The target is a nucleotidyltransferase from Adonisia turfae.

Target sequence: MGTAQSLSNTSEKKILTHKAVAASIQENLQSIQSFDVKSLELFGSVARNEATESSDLDFLVDFNSPATFDRYMDLKFFLENLFKCPIDLVTKRSLKPALQATVLKEAIRVA

Starting nanobody, numbered sequentially along its chain: EVQLVESGGGLVQAGGSLRLSCVASGITLSKDQLAWYRQPPGNERDWVATIFRRYTAYADSVKGRFTVSRDNAKNTLYLQMNSLEPEDTATYYCWDGRYDIWGQGTLVTVSS

The two are predicted to dock like this:
Amino acid sequence: MGTAQSLSNTSEKKILTHKAVAASIQENLQSIQSFDVKSLELFGSVARNEATESSDLDFLVDFNSPATFDRYMDLKFFLENLFKCPIDLVTKRSLKPALQATVLKEAIRVA
Amino acid sequence: EVQLVESGGGLVQAGGSLRLSCVASGITLSKDQLAWYRQPPGNERDWVATIFRRYTAYADSVKGRFTVSRDNAKNTLYLQMNSLEPEDTATYYCWDGRYDIWGQGTLVTVSS
């Protein structure tokens, strides 16, 4: 029942894989795009296949227009509800260029 | 109420060292992109150093002399400034990139 399925009625907390994250993002792409998302990348421990049960799910986002606080928070809450774990949502424009290059080397584009 | 408060500035002779602190209240700094900026007298605010997770980056003018770090238990961002030069004279500000908030600044004056 809970070993091969994504159902959670008997499940324990699972370590997310980058494949599972990408699949869920694609299933919800229309909703994500409604937040004015230009790009969404997965980074951090999940992208490196080093996640633990305590790992946050880390995303870099770029919006088509300058992010508003409300747009950012709406996306963050949507992703928290989708994945049922803490989301660390980082705007790409907020990173200094030197950091962007380093983070993007390990990032996986998911939208 | 959310605040960032810098401290540790002062007058120091060239070649000296200072350690700046930025204490946060109302938010937790862990995992945020945090930065130090400085504003020399009569000039615009310049980026100095950034820390984000395990990543750090520095402006070329301070690389090798300044070190940014964070103590999550004390909810504090630090800037260790060594080999100070008169050109480092500025008001130094901390910045939290998650919330786009700034401290009030701490003045560093480096005399020759």

Every structure and ranking here is a prediction about the interface, and none has been checked by experiment.

## Round 1: F52L+R53Q

We begin in the nanobody's CDR2 with F52L+R53Q. The starting design has no reliable placement on the target, so we cannot say what either old residue touches.

The variant ranks better and becomes our working design. L52 now rests against the target's F43 and L99, and Q53 hydrogen bonds to its D58. Leucine may fit this hydrophobic patch more easily than a bulky ring, and glutamine may have a suitable reach, but we cannot divide the credit between them.

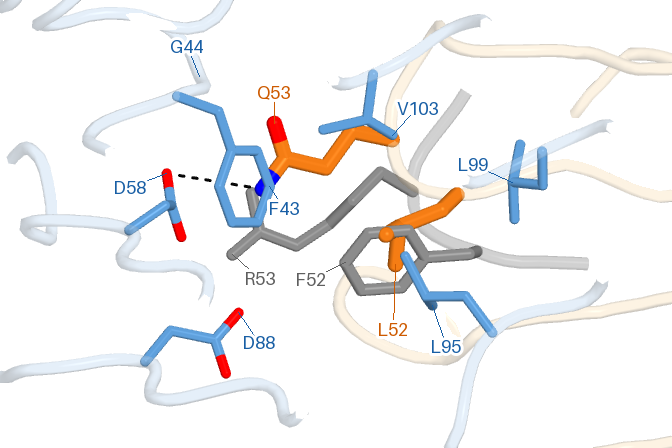
F52L+R53Q is shown with old side chains in gray, new ones in orange and target residues, including F43, D58 and L99, in blue. Only one of the repeated predictions is pictured each time, with dashes for its possible hydrogen bonds; some don't hold up in repeat predictions, and the text doesn't count them.

## Round 2: Q33N

Now we move to CDR1 for Q33N. The glutamine hydrogen bonds to the target backbone at S94 and K96 and lies against L95 and L99.

This ranks far worse, and we keep Q33. The variant has no dependable pose to inspect. Asparagine offers the same amide on a chain one carbon shorter, so perhaps the design, as it stands, relies on the longer reach.

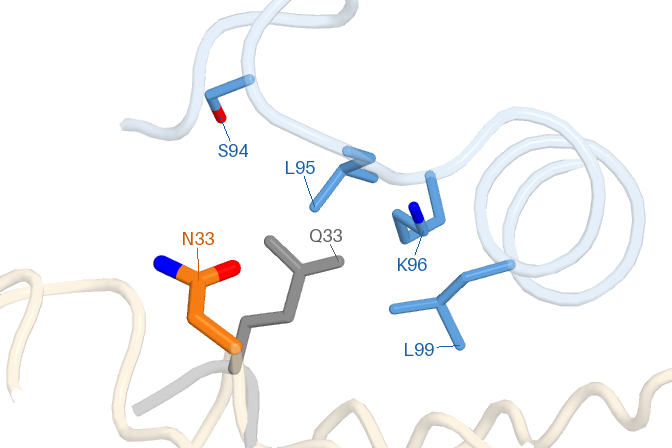
Q33N is overlaid on the earlier design's pose, beside target residues S94, L95, K96 and L99.

## Round 3: R54Q+Y55L

Next comes R54Q+Y55L. R54 forms a salt bridge with the target's E50 while pressing against its like-charged R48. Y55 contacts target residues F43, G44, T102, V103 and E106, and hydrogen bonds to R48, E106 and the G44 backbone.

The pair ranks far worse and is dropped, with no trustworthy placement. Losing both the salt bridge and the tyrosine's hydrogen bonding is a plausible cause, though either replacement could dominate.

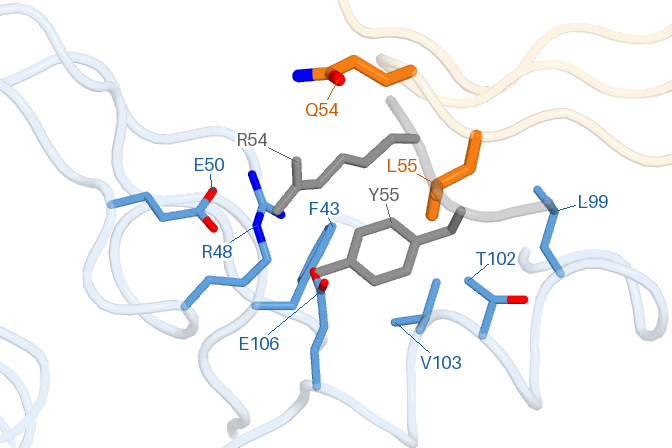
R54Q+Y55L appears with target residues including F43, R48, E50 and E106.

## Round 4: Q53H

With Q53H, we put a ring in place of the flexible amide that hydrogen bonds to the target's D58.

The result ranks worse, so glutamine stays. How the variant sits on the target is uncertain. Histidine can also donate a hydrogen bond, but its rigid ring may have trouble presenting that donor to the aspartate.

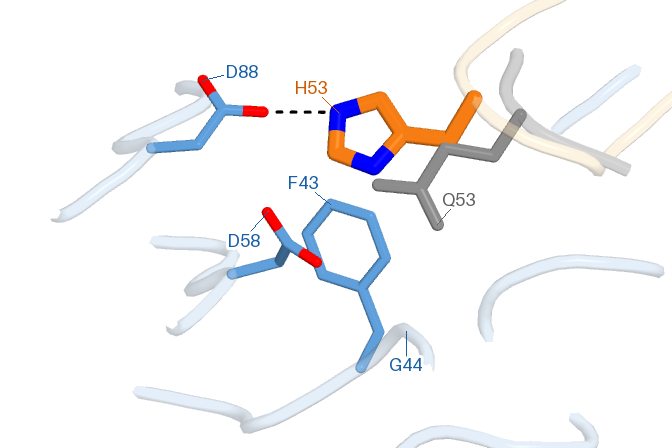
Q53H is seen near target residues F43, G44, D58 and D88.

## Round 5: Y55D

Consider Y55D. The tyrosine spans the target's F43 and G44 loop and the helix carrying T102, V103 and E106, making hydrogen bonds as well.

We get a far worse ranking and no convincing pose, and Y55 remains. Aspartate is probably too short to cover that surface, and it could bring a negative charge close to the target's E106.

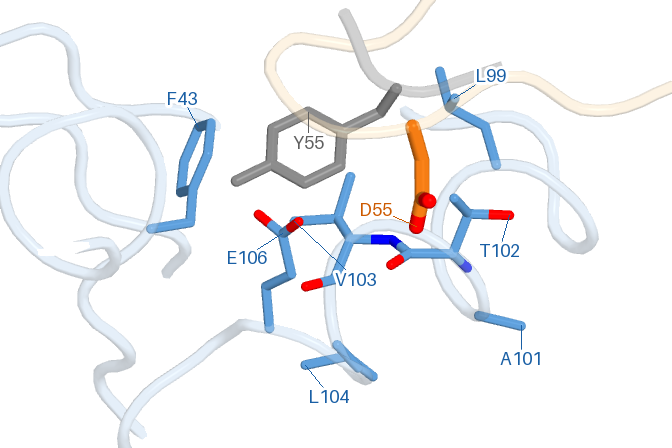
Y55D is placed on the earlier design's pose, among target residues including F43, T102, V103 and E106.

## Round 6: I51M+L52V

Both replacements in I51M+L52V keep their positions hydrophobic. I51 only grazes the target's L99, whereas L52 sits against both F43 and L99.

Together they rank far worse, and neither is kept. The prediction no longer settles on a clear arrangement. Valine may fall short of the patch that leucine reaches, although methionine could also disturb the nanobody's own packing.

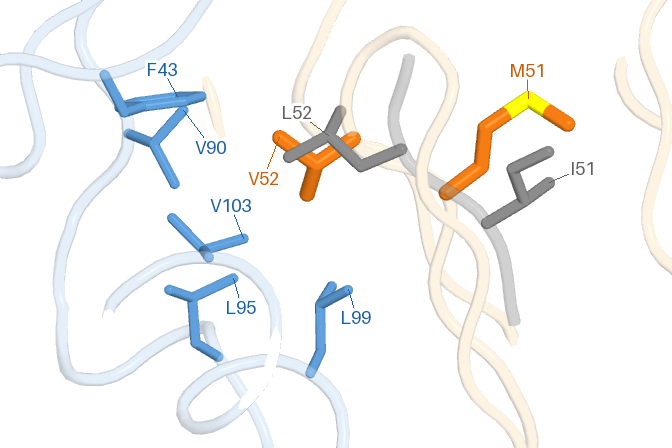
I51M+L52V is drawn with target residues F43, V90, L95, L99 and V103.

## Round 7: R54H+T56N

Further along CDR2, we have R54H+T56N. R54 lies against the target's R48 and pairs with its E50, while T56 uses its backbone to hydrogen bond to the target's T102.

The working design stands, because this variant ranks far worse and cannot be placed reliably. A mostly neutral histidine would be a poor salt bridge partner. Asparagine has the same backbone atoms as threonine, but it might favor a different loop shape.

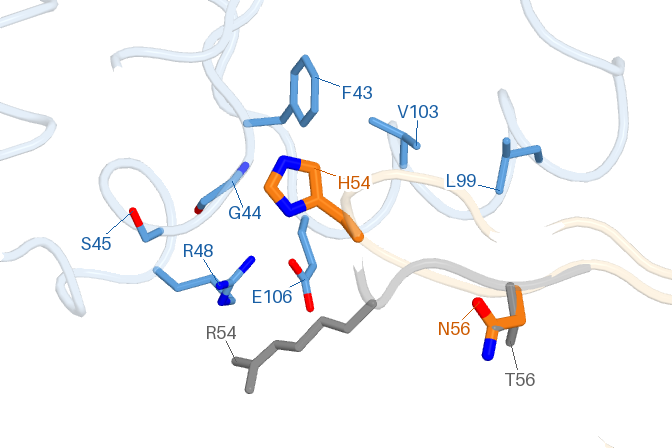
R54H+T56N is superimposed on the earlier design's pose, near target residues including F43, R48, V103 and E106.

## Round 8: L52I+R54H

In L52I+R54H, the leucine touching the target's F43 and L99 becomes its isomer, and the arginine beside the target's R48 and E50 becomes histidine.

This combination ranks far worse and is set aside without a credible pose. Isoleucine branches closer to the backbone, which may spoil the fit. R54H is shared with the previous round, but we have not seen it alone and cannot assign it the blame.

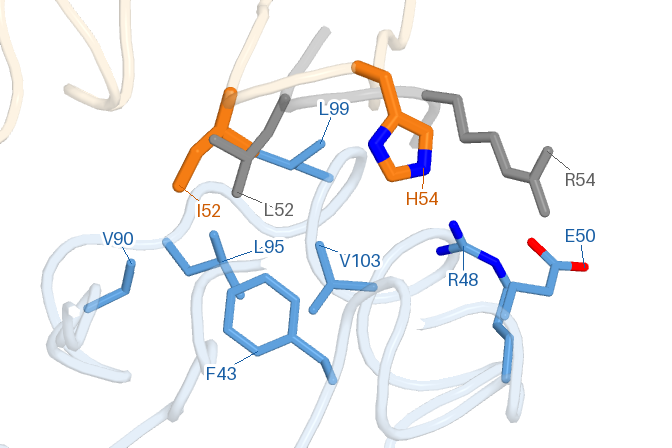
L52I+R54H is shown with target residues including F43, R48, E50 and L99.

## Round 9: K31H+I51T

K31H+I51T involves both CDR1 and CDR2. K31 makes salt bridges with the target's D56 and D58, and I51 just brushes its L99.

The ranking is far worse, so we keep both original residues. No clear pose emerges. I suspect that histidine lacks the charge and reach to serve those aspartates, though a polar threonine at 51 might separately unsettle CDR2.

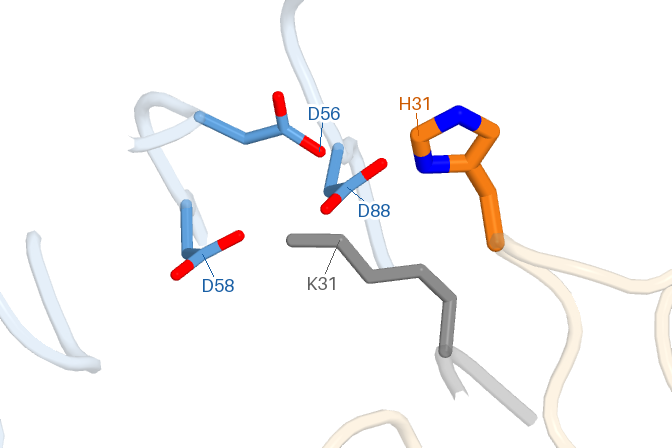
K31H is shown beside target residues D56, D58 and D88.

## Round 10: T50S

T50S removes a methyl group and retains the hydroxyl. The threonine is in contact with the target's K96 and L99.

This one ranks better, and we carry it forward. S50 still touches the target's L99 but no longer K96. Elsewhere, the nanobody's L52 gains contact with target L95, and its Y37 loses a hydrogen bond to target K96. The smaller side chain may let CDR2 settle more comfortably against the hydrophobic patch, enough to outweigh that lost bond.

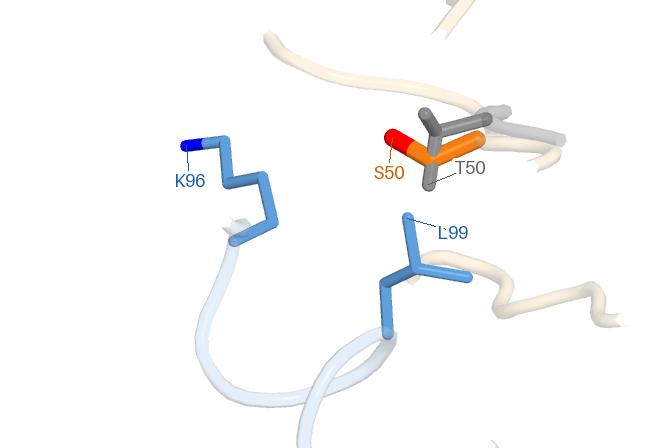
T50S appears next to target residues K96 and L99.

## Round 11: S50G+Q53I

Now take S50G+Q53I. The serine touches the target's L99, and the glutamine donates a hydrogen bond to its D58.

These replacements rank far worse, leave the placement in doubt and are discarded. Isoleucine's side chain cannot hydrogen bond to an aspartate, and glycine removes a side chain while loosening the backbone. Either effect could account for the result.

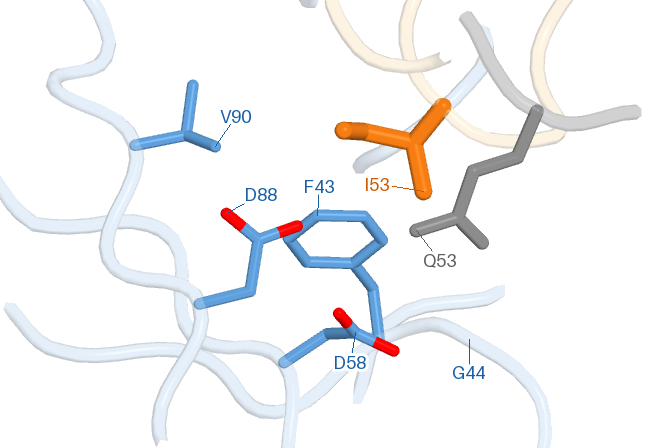
Q53I is laid over the earlier design's pose, with target residues including F43, D58 and D88.

## Round 12: Q33I+Y55E

Our next pair is Q33I+Y55E. Q33 bonds to the target backbone at S94 and K96 and touches L95 and L99. Y55 still spans the target's loop and helix, hydrogen bonding to R48 and the G44 backbone.

The variant comes out far worse, with no reliable pose, and we leave it behind. Isoleucine gives up the polar group at 33, while glutamate removes the ring at 55 and may repel the target's E106. We cannot separate these possible costs.

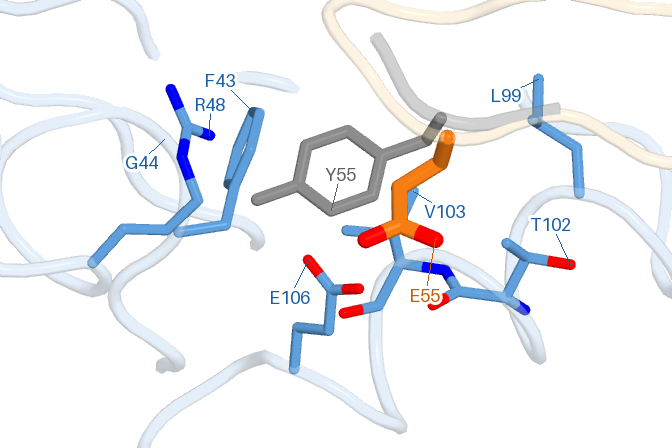
Y55E is overlaid on the earlier design's pose, among target residues including F43, G44, R48 and E106.

## Round 13: S50E+A57Y

S50E+A57Y enlarges two small side chains. S50 meets the target's L99, and A57 lies against its A98 and L99.

It ranks far worse, so serine and alanine stay. We have no dependable structure, but crowding is a reasonable inference: there may be little room against this helix, and glutamate would also put a charge beside a hydrophobic residue.

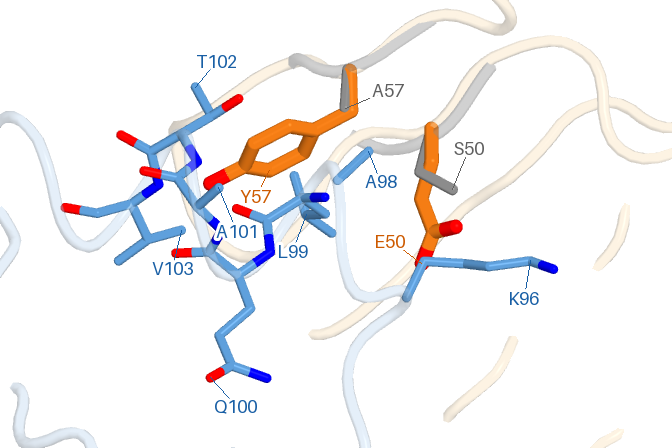
S50E+A57Y is set on the earlier design's pose, beside target residues including K96, A98, L99 and T102.

## Round 14: Q33E

Q33E exchanges an amide for a carboxylate of similar size. The glutamine contacts the target's L95 and L99 and hydrogen bonds to its backbone at S94 and K96.

The ranking is about the same, and the working design keeps Q33. E33 touches target residues L95, K96 and L99 and preserves the backbone bond to K96, but loses the one to S94. That fits a side chain that accepts hydrogen bonds but cannot donate them, and the added contact with K96 may compensate.

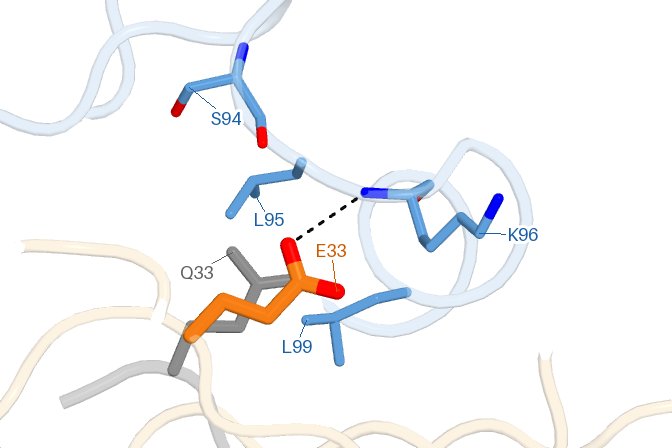
Q33E is drawn with target residues S94, L95, K96 and L99.

## Round 15: L52Y+Y55H

Back in CDR2, we try L52Y+Y55H. L52 nestles against the target's F43, L95 and L99, while Y55 reaches across from its F43 and G44 to T102, V103 and E106.

The outcome is far worse, the pose is unresolved, and we keep neither. Tyrosine may be too bulky at 52, as the original phenylalanine may be, and histidine at 55 may not reach the tyrosine's hydrogen bond partners.

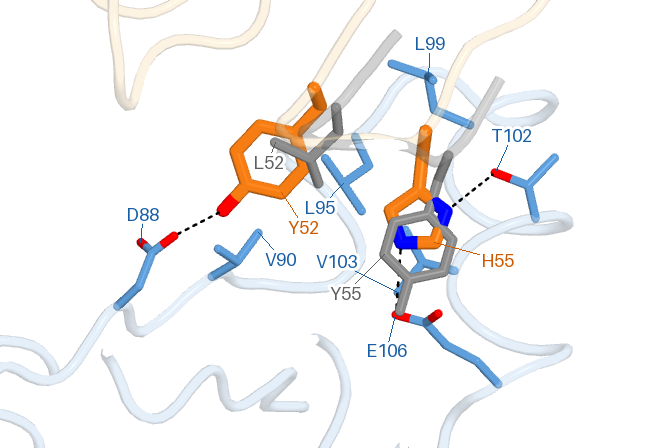
L52Y+Y55H appears with target residues including L95, L99, T102, V103 and E106.

## Round 16: S50I+R54M

S50I+R54M introduces two hydrophobic side chains. S50 touches the target's L99. In the current working design, R54 sits near the like-charged target residue R48 and shows no salt bridge.

This ranks far worse and is not adopted. No convincing placement remains, so any relief of charge repulsion is apparently not enough. Isoleucine could crowd position 50, consistent with serine outranking threonine, but methionine may contribute too.

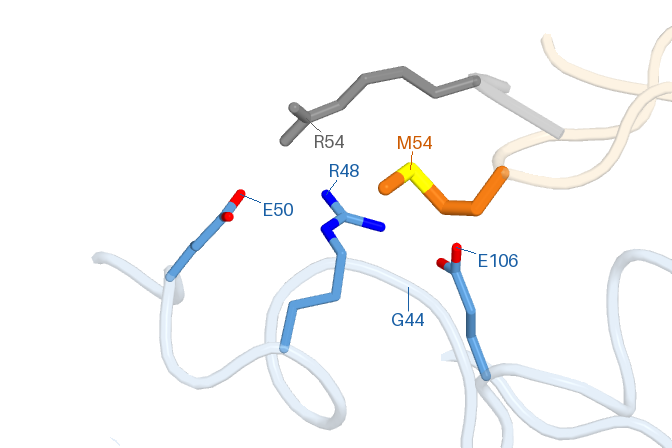
R54M is superimposed on the earlier design's pose, near target residues G44, R48, E50 and E106.

## Round 17: S30K+D100N

With S30K+D100N, we change one residue in CDR1 and one in CDR3. Neither makes a consistent contact with the target.

The variant ranks better and takes over as the working design. K30 and N100 make no lasting contact either, so the contacts do not explain the gain. Both replacements make the nanobody more positive, which might suit the acidic residues at this site, but that is conjecture.

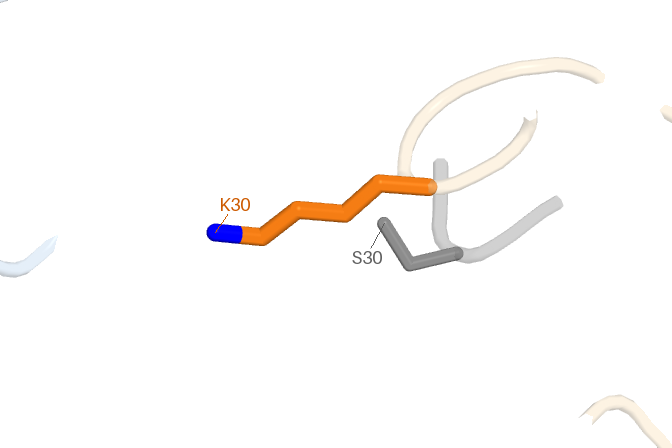
S30K is shown with no target residue close enough to be drawn.

## Round 18: Q33N

We return to Q33N, now alongside T50S and S30K+D100N. Here Q33 touches the target's L95 and L99 and hydrogen bonds to its S94 backbone, without the earlier bond to K96.

This time it ranks better, and we keep it. N33 retains the bond to target S94 and the contact with L95, while letting go of L99. Those contacts alone do not explain the improvement, though with the K96 bond already gone, the extra length may be unnecessary. Recall that this same replacement ranks far worse in round 2: its effect depends on the surrounding sequence.

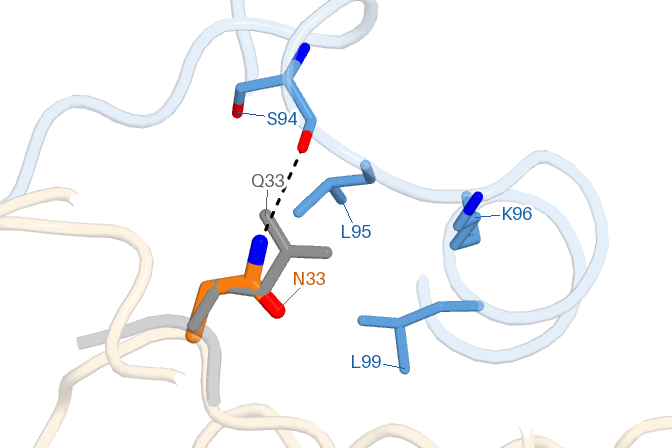
Q33N is seen beside target residues S94, L95, K96 and L99.

## Round 19: Y55L

Here we have Y55L on its own. The tyrosine lies against the target's F43, T102, V103 and E106, with hydrogen bonds to R48, E106 and the G44 backbone.

Leucine ranks worse, so tyrosine stays. L55 still touches target residues T102, V103 and E106, but the F43 contact and the hydrogen bonds disappear. The nanobody's W47 gains contact with target A98, while its K31 loses contact with target D88. Leucine seems able to cover the helix, but lacks the length and hydroxyl to link it to the neighboring loop.

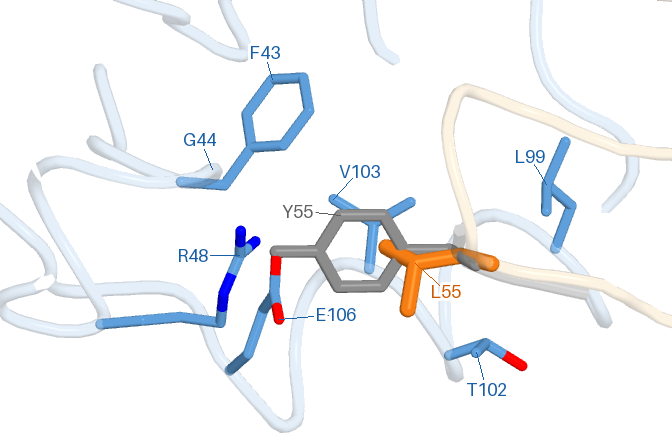
Y55L is shown among target residues including F43, G44, R48, T102, V103 and E106.

## What the predictions favor

Our best design is the one from round 18, carrying S30K+Q33N+T50S+F52L+R53Q+D100N. It ranks far better than the start, and its interface is predicted with confidence.

Final sequence: EVQLVESGGGLVQAGGSLRLSCVASGITLKKDNLAWYRQPPGNERDWVASILQRYTAYADSVKGRFTVSRDNAKNTLYLQMNSLEPEDTATYYCWDGRYNIWGQGTLVTVSS

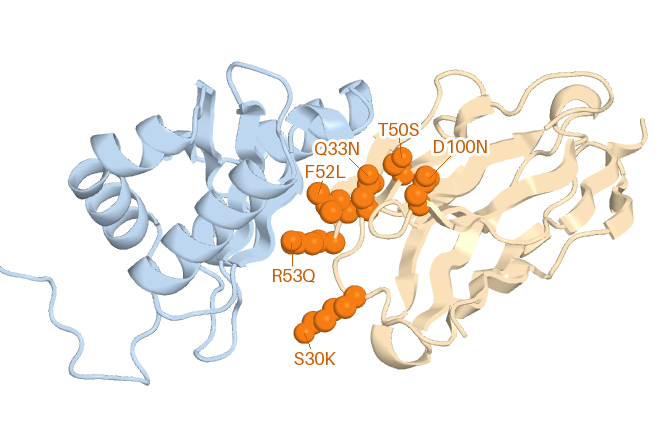
The whole final complex is shown with the target in pale blue, the nanobody in pale orange and the side chains that differ from the start as orange spheres.

So what does this target want? The predictions favor a close fit between CDR2 and the target's hydrophobic F43, L95 and L99. On the nanobody, that means leucine at 52, a small serine at 50 and probably a small residue such as alanine at 57. Tyrosine at 55 combines packing with hydrogen bonds, and outranks both leucine and aspartate in single replacements.

Around that center, the favored design meets the target's D56 and D58 with lysine at 31, and D58 also with glutamine at 53. Position 33 suits a polar side chain that can bond to the target backbone, with the preferred length depending on the rest of the design. The nanobody's R54 pairs with target E50, its T56 backbone bonds to target T102, and its framework residues Y37 and W47 rest on target K96, though their separate contributions are untested.

The predictions argue against an acidic residue at nanobody position 55 and histidine at 53. More tentatively, because the evidence comes from paired replacements, they disfavor bulk at 50 and 57, aromatic or beta-branched residues at 52, a hydrophobic residue at 53, and giving up the positive charge at 31 or 54.